Replacements in a minibinder against a MarR-type protein

A helical tyrosine, with a glutamate as its neighbour, marks one end of the site on this target, an HTH marR-type domain-containing protein from Halobacteria. The site also includes a hydrophobic patch, lysines, arginines and adjacent prolines.

Target sequence: MSATEPDSEADSPDPNESLTELPPSSKLVYKVIEYEGSMTQEEIAAESRLCARTVRYALGKLEDAGLVTSRVHLEDARQSKYQLAD

Starting minibinder, 93 residues: PSVEEMVESILNESKTPKAMRKGIKRAYRRAKREGLKEYMPIMDMLLDVVNKSLAGKEVYLGGESKEEADLKILRYALRLALKMIRRIDKANQ

Here is the predicted structure of the unmutated complex.
Amino acid sequence: MSATEPDSEADSPDPNESLTELPPSSKLVYKVIEYEGSMTQEEIAAESRLCARTVRYALGKLEDAGLVTSRVHLEDARQSKYQLAD
Amino acid sequence: PSVEEMVESILNESKTPKAMRKGIKRAYRRAKREGLKEYMPIMDMLLDVVNKSLAGKEVYLGGESKEEADLKILRYALRLALKMIRRIDKANQ
Repeated sequence: MSATEPDSEADSPDPNESLTELPPSSKLVYKVIEYEGSMTQEEIAAESRLCARTVRYALGKLEDAGLVTSRVHLEDARQSKYQLAD
Repeated sequence: PSVEEMVESILNESKTPKAMRKGIKRAYRRAKREGLKEYMPIMDMLLDVVNKSLAGKEVYLGGESKEEADLKILRYALRLALKMIRRIDKANQ
């Protein structure tokens, strides 16, 4: 809430509990990744038609909550793919 | 009309988040009444998104008005729902 750093000890939270507290855009990004598998930020923005800033915000909230992780894109190392956390 | 056609009609014809909620509730009741169990998580997602948007729970980062931002997010949810429904229907052919 304040400028204090978030908790660095993010365990694997219950997805239903963590998703309930997130804005609808973050929930939708989680759902599309769950359904499609992994996606880049650009793929999510194109499919959702949300602005890039909102997509980055949603992915950031999901990563902070431990709900998704990112990995280097196999076909383009300059991009990351996002997938559900194990 | 089918649940798929109802969802598509909401996406193409509804002009406000409140109108979308009415359509989503109708599609939800239709899917439940027809026992379309695989559709129910999709319908739950749509209800949750629209209810939270109308309760002011969305974050607006693009400079749009609240209603415009809500519509973008709701249209995305409806398009995702259509994709999911169509994939279920294809898998059951």

Every structure and binding outcome here is computed, and none is measured. Each candidate makes one replacement in the template, the best design so far, and is compared with it.

1. Problem: What happens to predicted binding when binder aspartate 48 changes to tryptophan? Solution: It likely falls sharply. Asp48, on helix 3, forms a salt bridge with target Lys27, whereas the candidate has no reliable modelled placement. Lost charge, added bulk or both could be responsible.

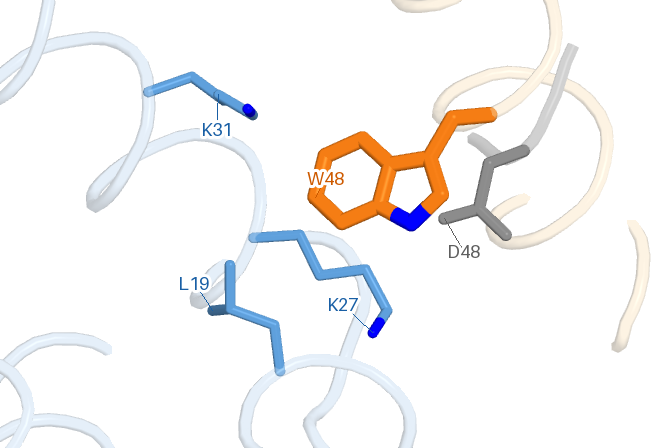
Aspartate 48 (gray, old) to tryptophan (orange, new), with target Leu19, Lys27 and Lys31 in blue. Each close-up shows one of several predicted models, with close polar atoms joined by dashes; only those that persist from model to model count as bonds in the text.

2. Problem: Is the lysine 52 to tyrosine candidate expected to keep, gain or lose binding? Solution: It is likely to lose a great deal. Lys52, on helix 3, rests against target Pro24 and Lys27. Tyrosine removes a positive charge beside that lysine, yet no dependable complex emerges, suggesting that the ring fits poorly.

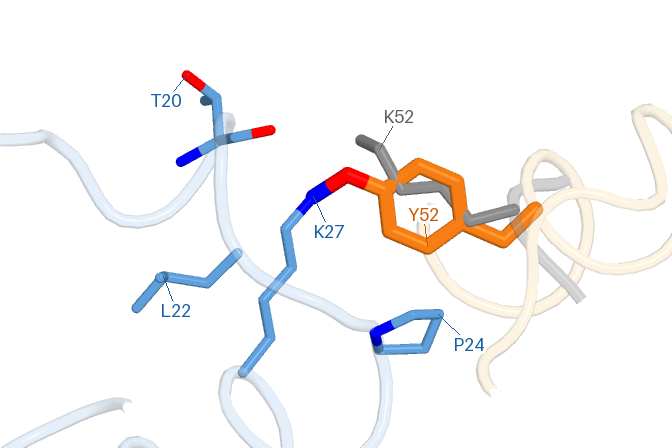
Lysine 52 to tyrosine, with target Thr20, Leu22, Pro24 and Lys27.

3. Problem: Is lysine 83 to glutamate worth pursuing? Solution: No, it is predicted to bind worse. Lys83, on helix 4, forms salt bridges with target Glu36 and Glu47. Glutamate, presumably repelled, makes no lasting contact. Binder Val59 also leaves target Pro23, and binder Leu61 loses its backbone hydrogen bond to target Arg53.

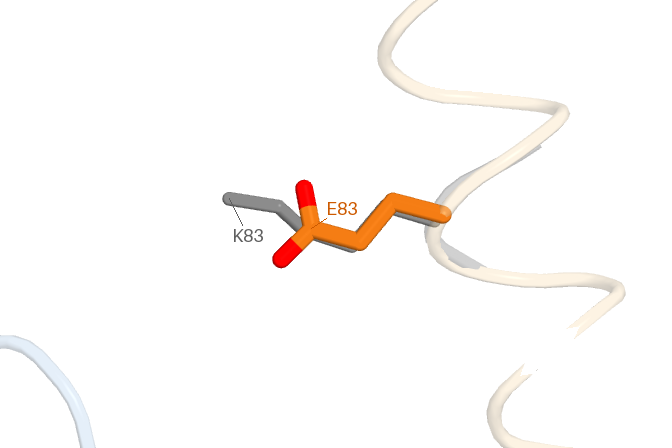
Lysine 83 to glutamate, with the old binder overlaid on the new pose.

4. Problem: What does alanine 69 to leucine do to predicted binding? Solution: It likely rises greatly, and this candidate becomes the template. Ala69, on helix 4, has no persistent target contact, while leucine grazes target Leu50 and Thr54. Binder Leu80 gains target Tyr35, and binder Val59 loses target Pro23. Leucine may fill a hydrophobic gap, though such light contact hardly explains the size of the gain.

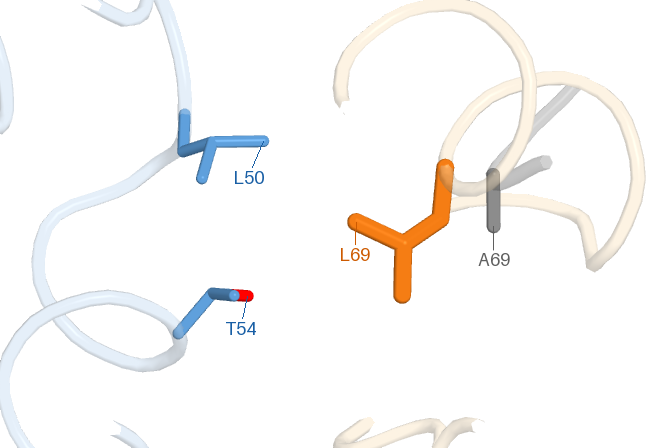
Alanine 69 to leucine, with target Leu50 and Thr54.

5. Problem: Should arginine 79 to tryptophan keep, gain or lose binding? Solution: A loss is expected. Arg79, on helix 4, hydrogen-bonds to the backbone of target Glu47 and Ser48 and lies against target Arg49 despite their like charges. Tryptophan only brushes Glu47, and binder Arg87 loses its hydrogen bond to target Tyr35. The backbone bonds apparently outweigh the repulsion.

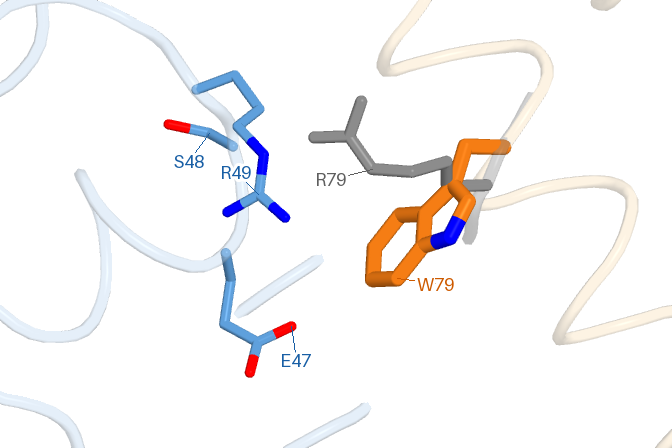
Arginine 79 to tryptophan, with target Glu47, Ser48 and Arg49.

6. Problem: Is lysine 57 to leucine worth pursuing? Solution: Not for binding, which is predicted to be about unchanged. Either side chain at this loop position merely skims target Pro23 and Pro24. Binder Lys52 gains hydrogen bonds to the backbone of target Leu19 and Thr20 without evident benefit, and the template keeps Lys57.

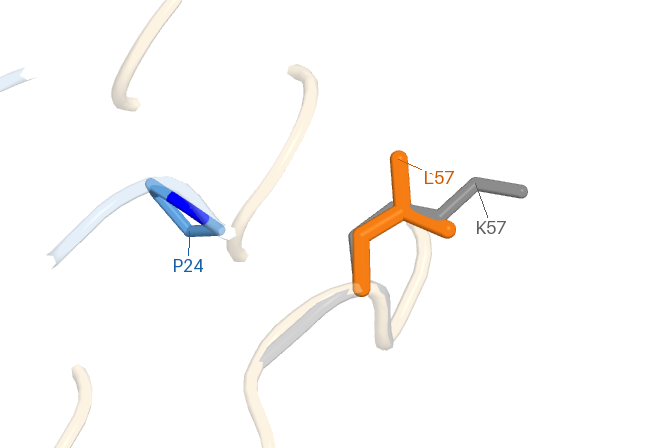
Lysine 57 to leucine, with target Pro24.

7. Problem: What happens to predicted binding with leucine 80 to tyrosine? Solution: It likely drops steeply. Leu80, on helix 4, nestles against target Lys31, Val32 and Tyr35. With tyrosine, the binder cannot be placed with confidence. The patch probably lacks room for a large ring with a polar tip.

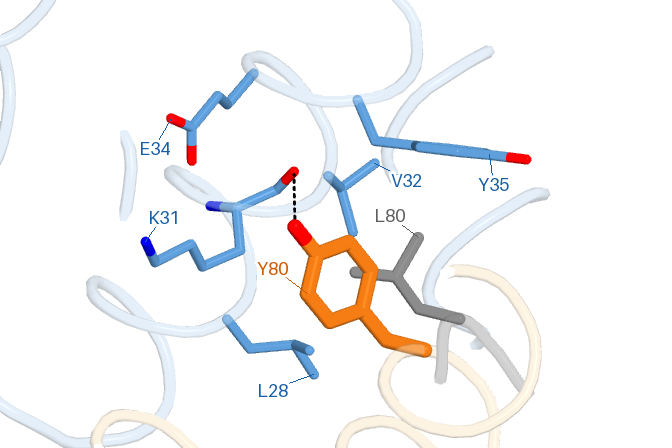
Leucine 80 to tyrosine, with target Leu28, Lys31, Val32, Glu34 and Tyr35.

8. Problem: Is leucine 69 to phenylalanine expected to keep, gain or lose binding? Solution: It is likely to lose binding. Phenylalanine presses more fully on target Thr54 but gives up leucine's light touch on target Leu50, and binder Leu80 loses target Tyr35. Shape seems to matter here as well as hydrophobicity.

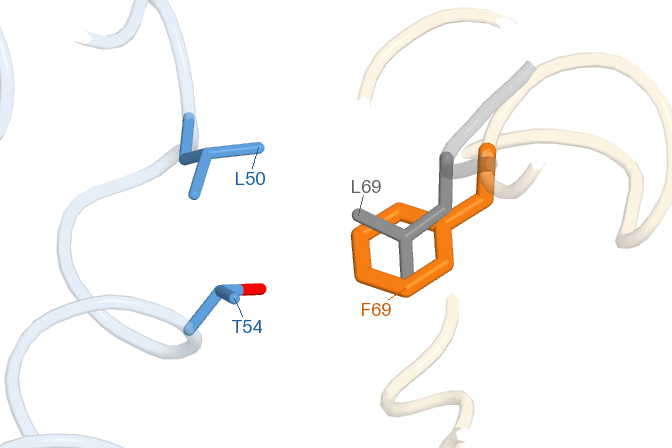
Leucine 69 to phenylalanine, with target Leu50 and Thr54.

9. Problem: Is arginine 87 to lysine worth taking further? Solution: Not for predicted binding, which stays about level, so Arg87 remains. On helix 4, lysine still lies against target Tyr35 but lacks arginine's hydrogen bond to it, and binder Leu80 loses contact with that ring. A long, positive side chain appears sufficient.

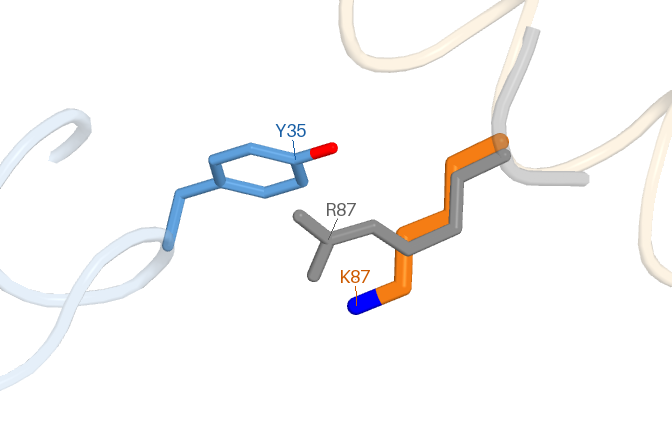
Arginine 87 to lysine, with target Tyr35.

10. Problem: How does predicted binding respond to glutamate 58 to aspartate? Solution: It likely goes down. Either loop residue touches target Pro24 and Ser25 and hydrogen-bonds to the serine's backbone and side chain. The contacts do not explain the loss, though the shorter aspartate might reach its partner with more strain.

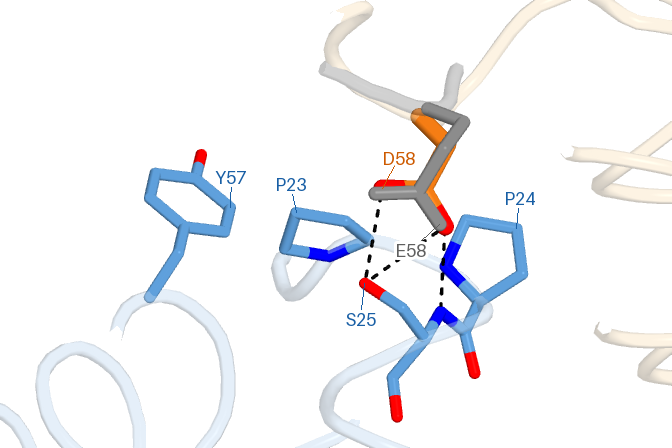
Glutamate 58 to aspartate, with target Pro23, Pro24, Ser25 and Tyr57.

11. Problem: Should arginine 87 to methionine keep, gain or lose binding? Solution: It is expected to lose binding. Methionine stays against target Tyr35, while the hydrogen bond and binder Leu80's contact with that ring disappear. Lysine gives up the same contacts without penalty, so positive charge may be the difference, plausibly because target Glu36 is nearby.

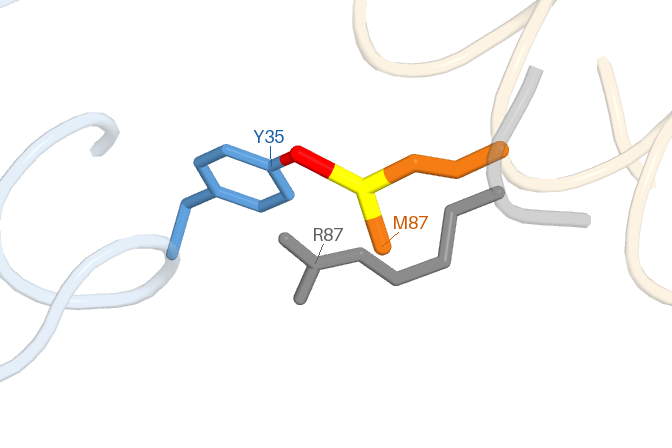
Arginine 87 to methionine, with target Tyr35.

12. Problem: Is lysine 52 to phenylalanine worth pursuing? Solution: No, it is predicted to bind far worse. The side chain trades target Pro24 for Leu19 and Lys27, and the binder shifts. Binder Asp48 loses its salt bridge to target Lys27, binder Ile73 moves from target Ser25 to Pro24, and binder Glu58 picks up target Pro23. As with tyrosine, a ring here seems to unseat the binder.

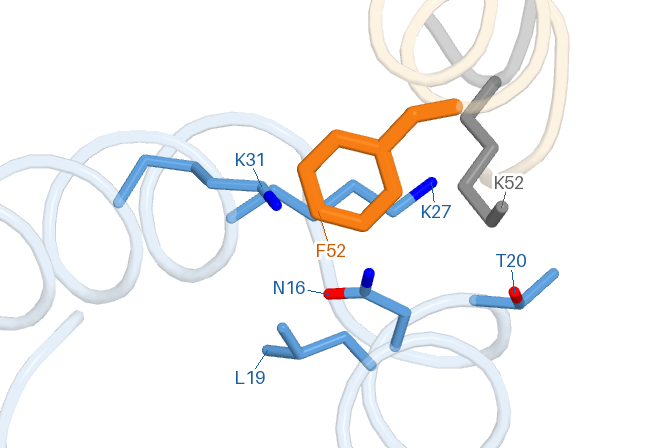
Lysine 52 to phenylalanine, with the old binder overlaid on the new pose beside target Leu19, Thr20 and Lys27.

13. Problem: What happens to predicted binding with serine 53 to valine? Solution: It likely goes up, and Val53 joins Leu69 in the template. On helix 3, serine scarcely reaches target Pro24, whereas valine sits against it, probably a better match for the nonpolar ring. Binder Lys52 gains a hydrogen bond to the backbone of target Leu19, while binder Leu80 loses target Tyr35.

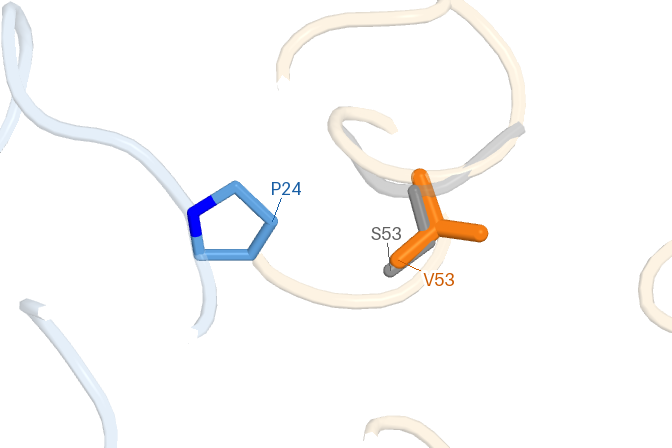
Serine 53 to valine, with target Pro24.

14. Problem: Is leucine 80 to isoleucine expected to keep, gain or lose binding? Solution: It is likely to lose binding. Leucine contacts target Lys31 and Val32, while isoleucine meets target Leu28 instead. Branching nearer the backbone seems to suit this template less well.

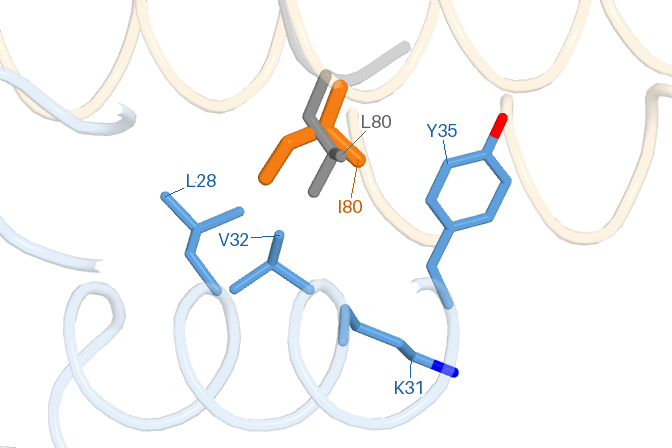
Leucine 80 to isoleucine, with target Leu28, Lys31, Val32 and Tyr35.

15. Problem: Is tyrosine 76 to glycine worth pursuing? Solution: Yes, it is predicted to bind better, and Gly76 enters the template. Tyr76, on helix 4, covers target Leu28, Val32, Glu47 and Ser48, while glycine just grazes Leu28 and Ser48. Binder Ile73 gains target Pro24, and binder Leu80 regains target Tyr35. Binder Val49 and Ala77 leave target Leu28, and binder Arg79 loses its bond to the backbone of target Glu47. Removing the ring may let the helix settle better, though the contacts alone do not explain the gain.

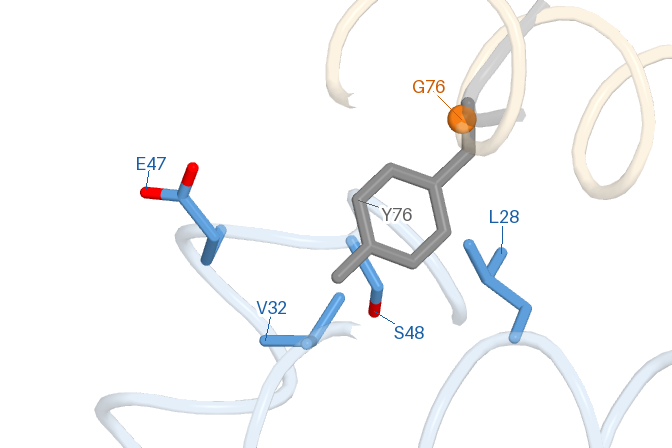
Tyrosine 76 to glycine, with target Leu28, Val32, Glu47 and Ser48.

16. Problem: What does leucine 80 to isoleucine do to predicted binding in this template? Solution: It likely stays put, and Leu80 is retained. Isoleucine keeps target Lys31 and Tyr35 but loses Val32. Binder Glu58 and Met84 gain target Ser25 and Lys31 respectively, while binder Lys52 leaves target Thr20. Only Gly76 distinguishes this from candidate 14, so removing the tyrosine apparently makes position 80 more tolerant.

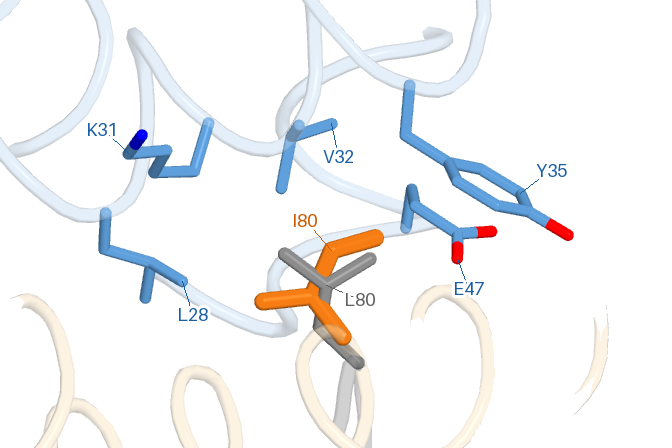
Leucine 80 to isoleucine, with target Leu28, Lys31, Val32, Tyr35 and Glu47.

17. Problem: Should lysine 52 to alanine keep, gain or lose binding? Solution: It is expected to keep it, and the template is unchanged. Lysine touches target Thr20 and Pro24, while alanine touches target Pro24 and Lys27. Binder Glu58 gains packing against target Ser25, and binder Arg87 a salt bridge to target Glu36. Lysine thus looks dispensable, suggesting that the aromatic replacements suffer from their bulk.

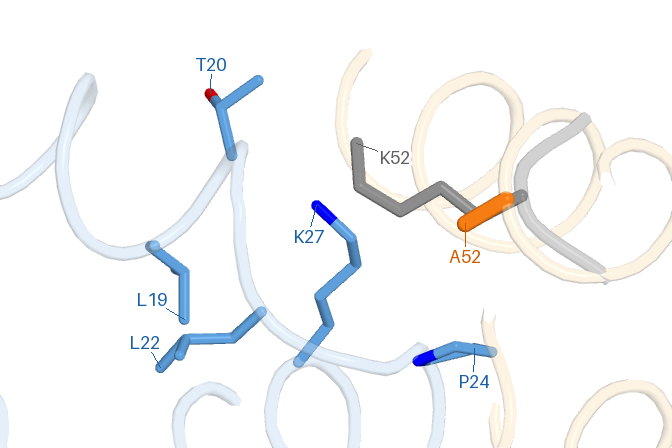
Lysine 52 to alanine, with target Leu19, Thr20, Leu22, Pro24 and Lys27.

The best design is candidate 15, combining alanine 69 to leucine, serine 53 to valine and tyrosine 76 to glycine. It is predicted to bind far better than the start, with a confidently modelled interface.

Final sequence: PSVEEMVESILNESKTPKAMRKGIKRAYRRAKREGLKEYMPIMDMLLDVVNKVLAGKEVYLGGESKEELDLKILRGALRLALKMIRRIDKANQ

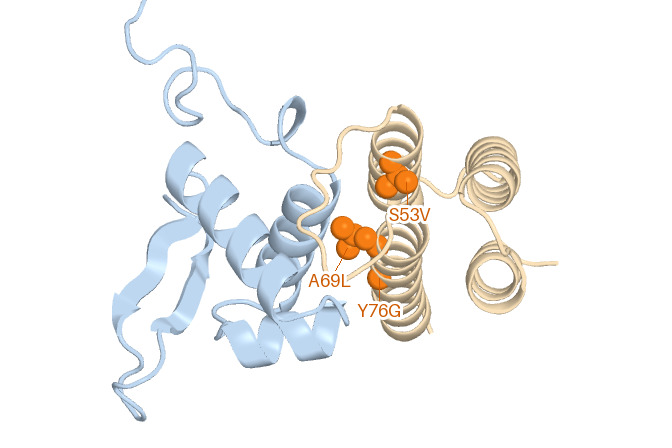
The final complex, with the target pale blue, the binder pale orange and side chains that differ from the start as orange spheres.

Around target Pro24, Ser25 and Lys27, the predictions favor a binder with aspartate at 48 for the salt bridge, nonpolar valine at 53 and the longer acid, glutamate, at 58. Around target Tyr35 and the glutamates, they favor leucine at binder position 80 and positive side chains at 83 and 87. Along the same binder helix, they prefer leucine at 69, glycine over tyrosine at 76, and arginine at 79 to bond with the target backbone. Binder Met45, Val59, Leu61, Ile73 and Met84 also line the interface but are untested.

The predictions argue against aromatic replacements at binder positions 48, 52, 69, 79 and 80, a shorter acid at 58, a reversed charge at 83 and neutral methionine at 87. They also favor rechecking a replacement once a neighbour changes, as isoleucine at 80 shows.